The target is Cmr5, a protein from Ignavibacteria associated with the type III-B CRISPR/RAMP module. The binding site is mostly helical, spanning target residues N2 to K17 and V113 to T121, with N26, F122 and K123 in loops.

The target sequence, possibly a single domain, is: MNKKVNQQIPKALEAIKTSKMANDDNIVDKEFKGYIASMGASIIQSGLIATLAFYSNEQSQAKKRLNLLRAIMLLIDSTSDKELLNYVLSNTNNGTNKIEIDKFEKNISTSLVALKLALRTFKQKEL

The starting design, a 65-residue minibinder, is: MTKKEIRETKFELAMMLSFLGALKKYHQELIDAGAPQKKIDFVRDNVENLKEDIRKVQQLLAENA

All structures and outcomes here come from computer prediction, and real binding may differ. Each step makes one substitution in the binder and is compared with the incumbent, the best design so far.

## Step 1: L23D

Problem: L23, in the binder's first helix, lightly touches target I9, L13 and T121. What does L23D do?

Solution: It is predicted to be very harmful and is dropped. The model cannot place the binder with confidence. Aspartate probably brings an unpaired charge into a largely nonpolar spot, which can be costly even where the original contact is light.

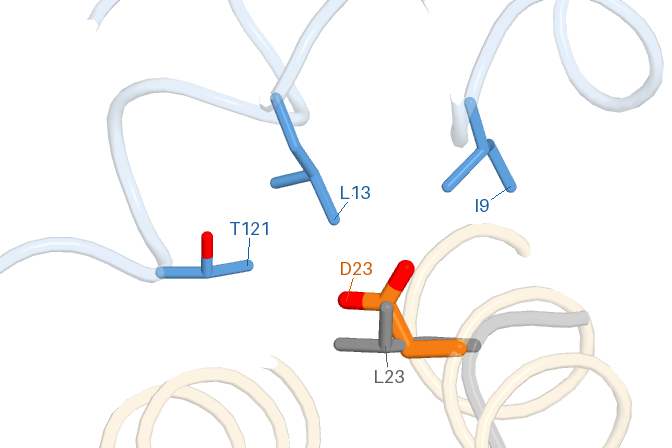
L23D is overlaid on the earlier pose near target I9, L13 and T121, with the old side chain gray, the new one orange and the target's residues blue. Only one of the repeated predictions is pictured each time, with dashes for its possible hydrogen bonds; the discussion ignores those that don't recur across predictions.

## Step 2: A14Y

Problem: Binder A14, in the first helix, grazes target M1. How does A14Y fare?

Solution: It ranks about the same, so the incumbent stays. Tyrosine makes no consistent contact with the target, suggesting that this position lies outside the useful interface.

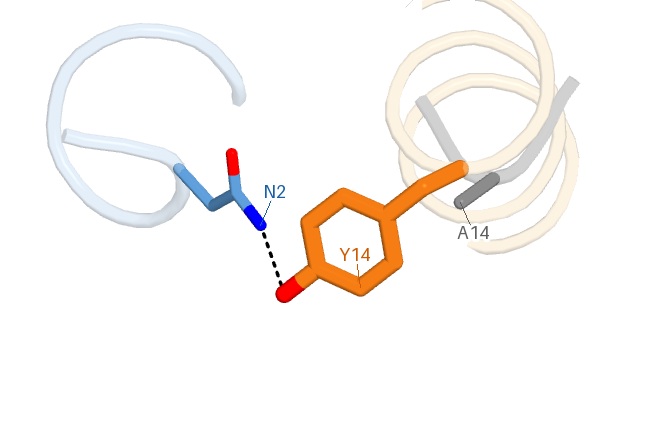
A14Y is shown with target N2.

## Step 3: F19Y

Problem: Binder F19, in the first helix, rests against target I9, L117, A118 and T121. What follows from adding a hydroxyl with F19Y?

Solution: The variant is predicted to bind worse and is set aside. Its pose is uncertain. This mostly hydrophobic patch may be sensitive to both the shape and the polarity of the ring.

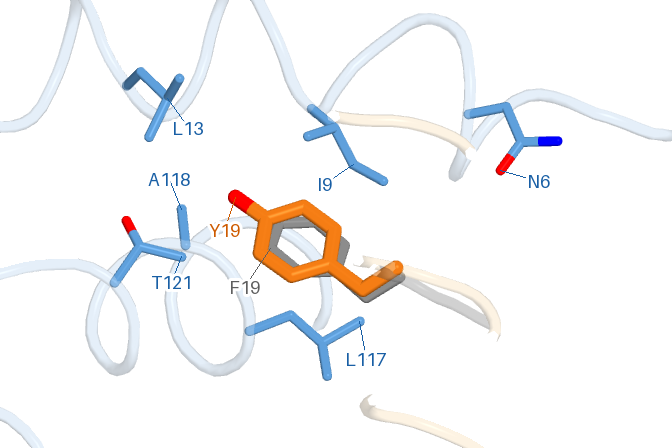
F19Y is shown among target N6, I9, L13, L117, A118 and T121.

## Step 4: N49M

Problem: N49, in the binder's second helix, lies against target T121 and hydrogen-bonds to its backbone. What happens with N49M?

Solution: The modelled interaction gets weaker, and N49 stays. No reliable pose emerges. The likely cost is the backbone hydrogen bond, which methionine cannot make as the amide does.

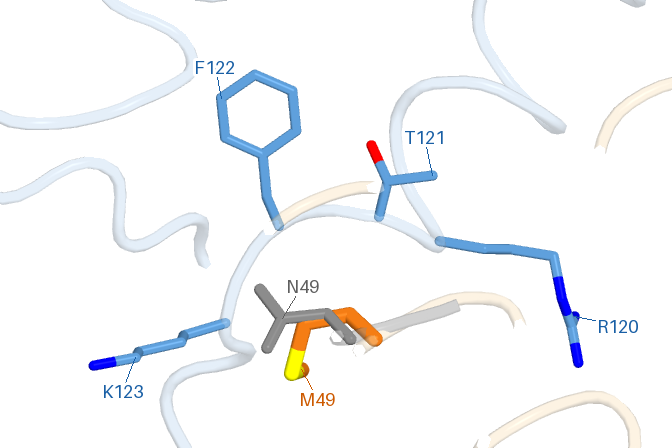
N49M is shown beside target R120, T121, F122 and K123.

## Step 5: E12D

Problem: Binder E12, in the first helix, forms a salt bridge with target R120. What does the shorter acid of E12D do?

Solution: It is predicted to be harmless but no better, and is not kept. D12 pairs with target K116 instead, while binder M15 loses contact with target M1. The pairing with R120 appears dispensable.

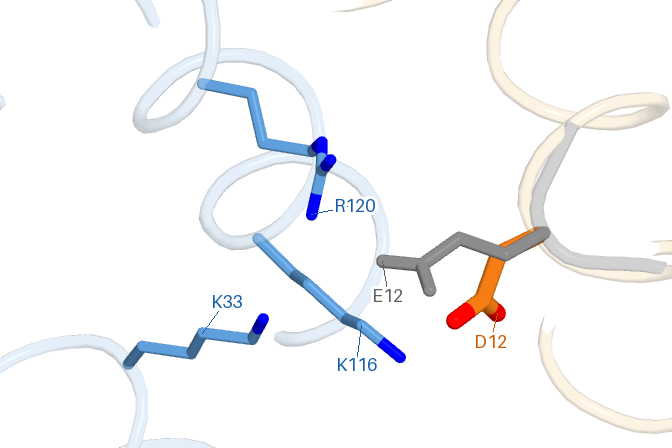
E12D is shown with target K33, K116 and R120.

## Step 6: E12L

Problem: E12L removes the charge that pairs binder E12 with target R120. How does it compare?

Solution: Predicted affinity hardly changes, and E12 remains. Leucine only brushes R120, and binder M15 again leaves target M1. The salt bridge probably contributes little, as is common for ion pairs exposed to water.

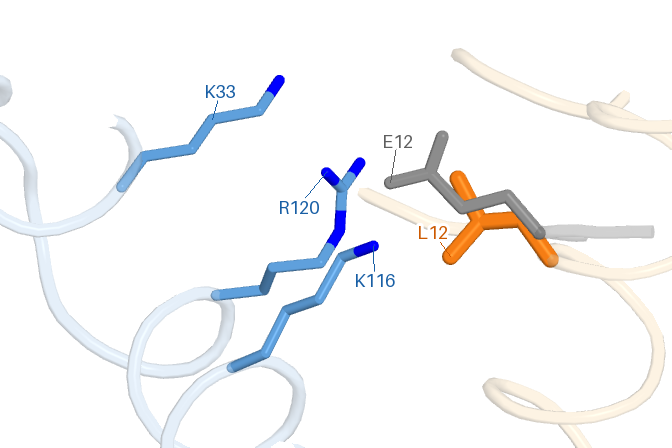
E12L is shown with target K33, K116 and R120.

## Step 7: F19W

Problem: F19W puts a larger ring where binder F19 meets target I9, L117, A118 and T121. What is the effect?

Solution: It is expected to reduce affinity and is discarded. The model finds no dependable placement. The indole may be too bulky for a space that suits phenylalanine.

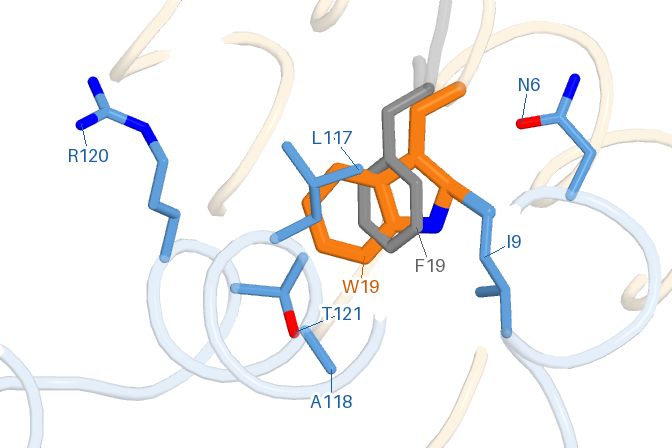
F19W is shown among target N6, I9, L117, A118, R120 and T121.

## Step 8: F19H

Problem: F19H offers a smaller, polar ring to the patch that binder F19 covers, target I9, L117, A118 and T121. How does it rank?

Solution: It ranks worse, so F19 stays. Once more the pose is unresolved. Taken together, tyrosine, tryptophan and histidine suggest that aromaticity is insufficient: the patch seems to need a nonpolar ring of phenylalanine's size.

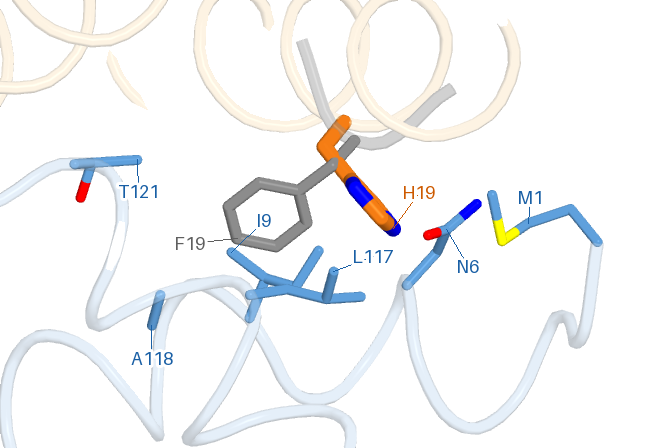
F19H is shown among target M1, N6, I9, L117, A118 and T121.

## Step 9: N49Y

Problem: Binder N49 contacts target T121 and bonds to its backbone. What does N49Y bring?

Solution: The substitution is predicted to be harmful and is dropped. The binder's position becomes uncertain. Like methionine, tyrosine probably cannot reproduce the short amide's hydrogen-bond geometry.

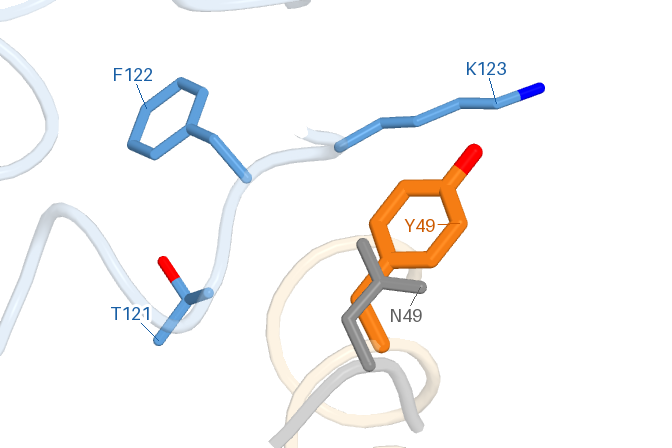
N49Y is shown beside target T121, F122 and K123.

## Step 10: A22G

Problem: Binder A22, in the first helix, sits against target N6. What comes of removing its methyl with A22G?

Solution: The modelled interaction gets stronger, and this variant becomes the incumbent. G22 just reaches target I9. Binder E12 gains a salt bridge with target K116, and binder M15 loses target M1. Glycine usually destabilizes helices, but here it may let the binder settle more comfortably; the contacts do not establish the cause.

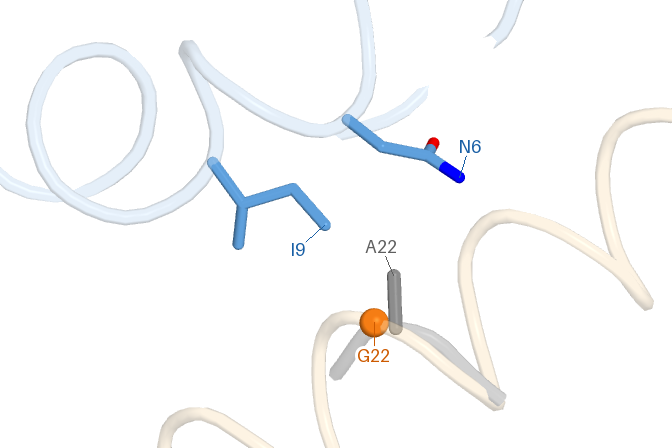
A22G is shown with target N6 and I9.

## Step 11: M15E

Problem: In the incumbent, M15 of the first helix leans on target L117. What does M15E do?

Solution: It is expected to enhance affinity and is carried forward with A22G. E15 keeps the L117 contact and forms a salt bridge with target K116, which binder E12 gives up. Glutamate probably suits this boundary because its methylenes can cover the leucine while its tip reaches the lysine.

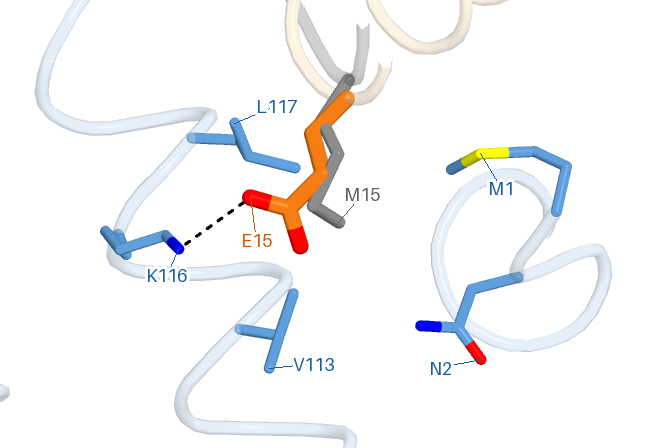
M15E is shown with target M1, N2, V113, K116 and L117.

## Step 12: N46L

Problem: Binder N46, in the second helix, rests on target T121. How does N46L fare?

Solution: The design is predicted to bind worse, and N46 is retained. Leucine touches target L13 and F122 as well as T121, so broader contact does not ensure a better fit. Its branched side chain may crowd the site.

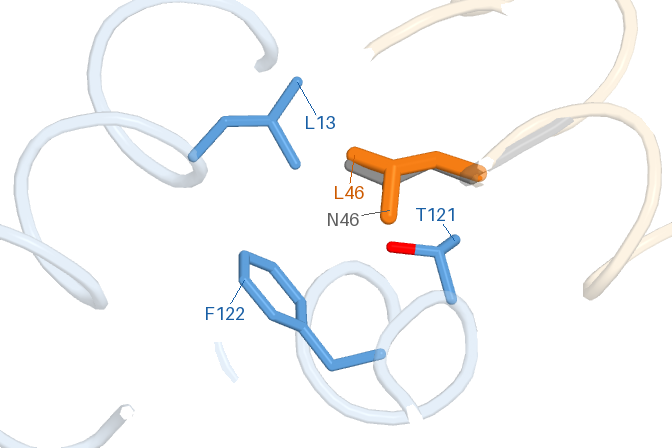
N46L is shown with target L13, T121 and F122.

## Step 13: N46A

Problem: N46A shortens the binder side chain that rests on target T121. What is the result?

Solution: The ranking is essentially unchanged, and the incumbent stands. Alanine still meets T121, while binder F19 trades target T121 for V5. The amide thus seems unnecessary in this design, which points to size or shape as leucine's difficulty.

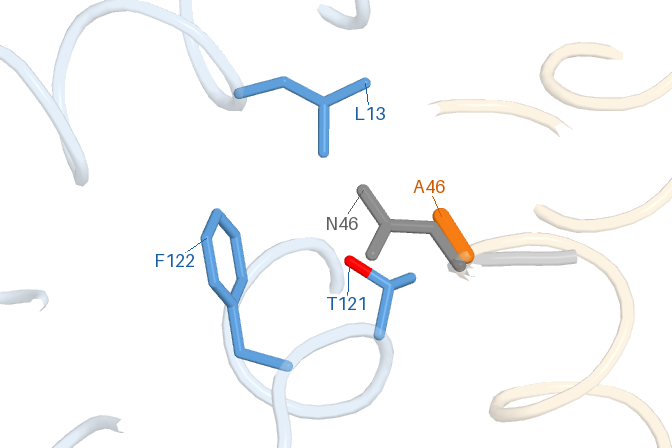
N46A is shown with target L13, T121 and F122.

## Step 14: L50F

Problem: Binder L50, in the second helix, contacts target T121. What happens with L50F?

Solution: The variant is predicted to bind far better and becomes the incumbent, keeping A22G and M15E. F50 lies against both R120 and T121 of the target. Binder F19 gains target V5, and binder N46 hydrogen-bonds to T121. Binder N49 loses its packing against T121 but adds a hydrogen bond to the target's F122 backbone. The broad ring likely fills space beside the arginine and seats the neighbouring polar groups better.

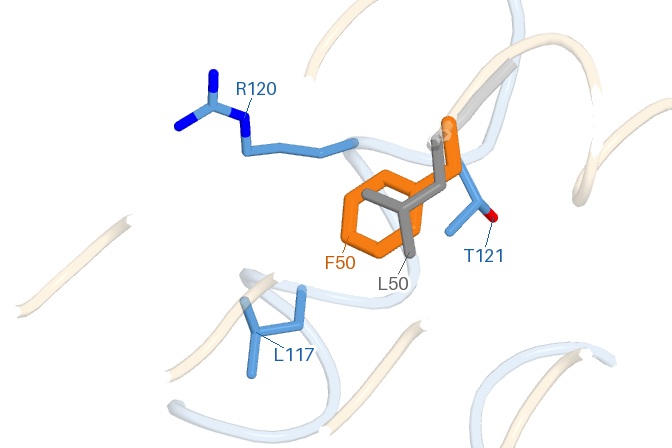
L50F is shown with target L117, R120 and T121.

## Step 15: V43A

Problem: Binder V43, in the second helix, makes only glancing contact with target L13. What does V43A do?

Solution: The modelled interaction gets much weaker, so V43 stays. Alanine has no lasting target contact. Binder F19 loses target T121, binder F42 loses target L13, and binder N46 loses its hydrogen bond to T121. New contacts from binder N49 to T121 and binder F50 to target L117 evidently do not compensate. Valine may brace the surrounding interface residues.

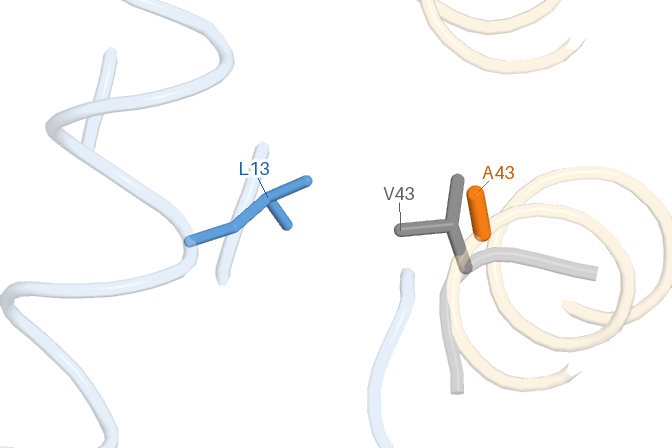
V43A is shown with target L13.

## Step 16: K39R

Problem: Binder K39, in the second helix, barely reaches target E14. How does K39R compare?

Solution: It is predicted to be neutral and is not adopted. Arginine makes the same marginal contact with E14, and presumably neither base is placed to pair firmly with it.

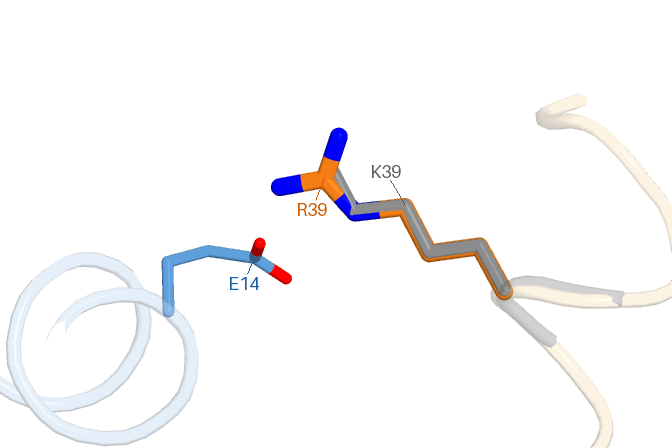
K39R is shown with target E14.

## The final design

The best design overall combines A22G, M15E and L50F. It ranks far better than the start, and its interface is predicted with confidence.

Its sequence is: MTKKEIRETKFELAEMLSFLGGLKKYHQELIDAGAPQKKIDFVRDNVENFKEDIRKVQQLLAENA

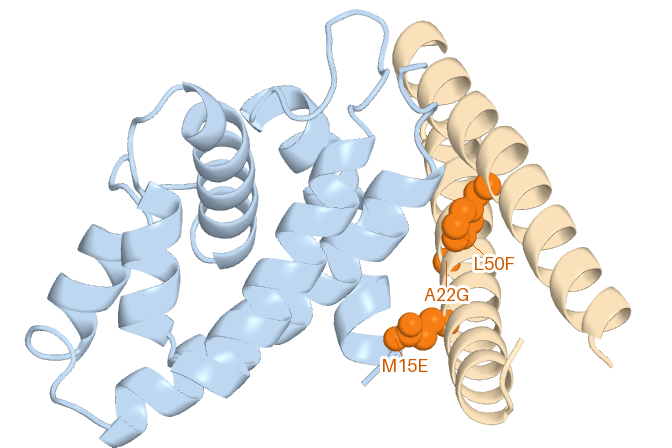
The final complex shows the target in pale blue and the binder in pale orange, with side chains that differ from the start as orange spheres.

## What the target wants

The predictions favor a closely fitted hydrophobic centre. Binder F19 covers target V5, I9, L117, A118 and T121, while binder F50 lies against R120 and T121. Binder L23 and V43 appear to provide nonpolar support despite their modest direct contact, and glycine is preferred to alanine at binder position 22.

Around that centre, the predictions favor asparagine at binder position 49, bonding to the target's T121 and F122 backbone, and glutamate at 15, pairing with target K116. Binder N46 hydrogen-bonds to T121, although alanine was tolerated there before L50F. Other modelled contacts go untested: binder S18 with target N6, Y26 with P10 and L13, F42 with L13, K17, N26 and F122, and both M16 and D53 with R120.

Binder positions 12, 14 and 39 seem indifferent to the substitutions tried. The predictions argue against an acid at 23, a larger or more polar ring at 19, trimming V43, leucine at 46, and bulky replacements for the amide at 49.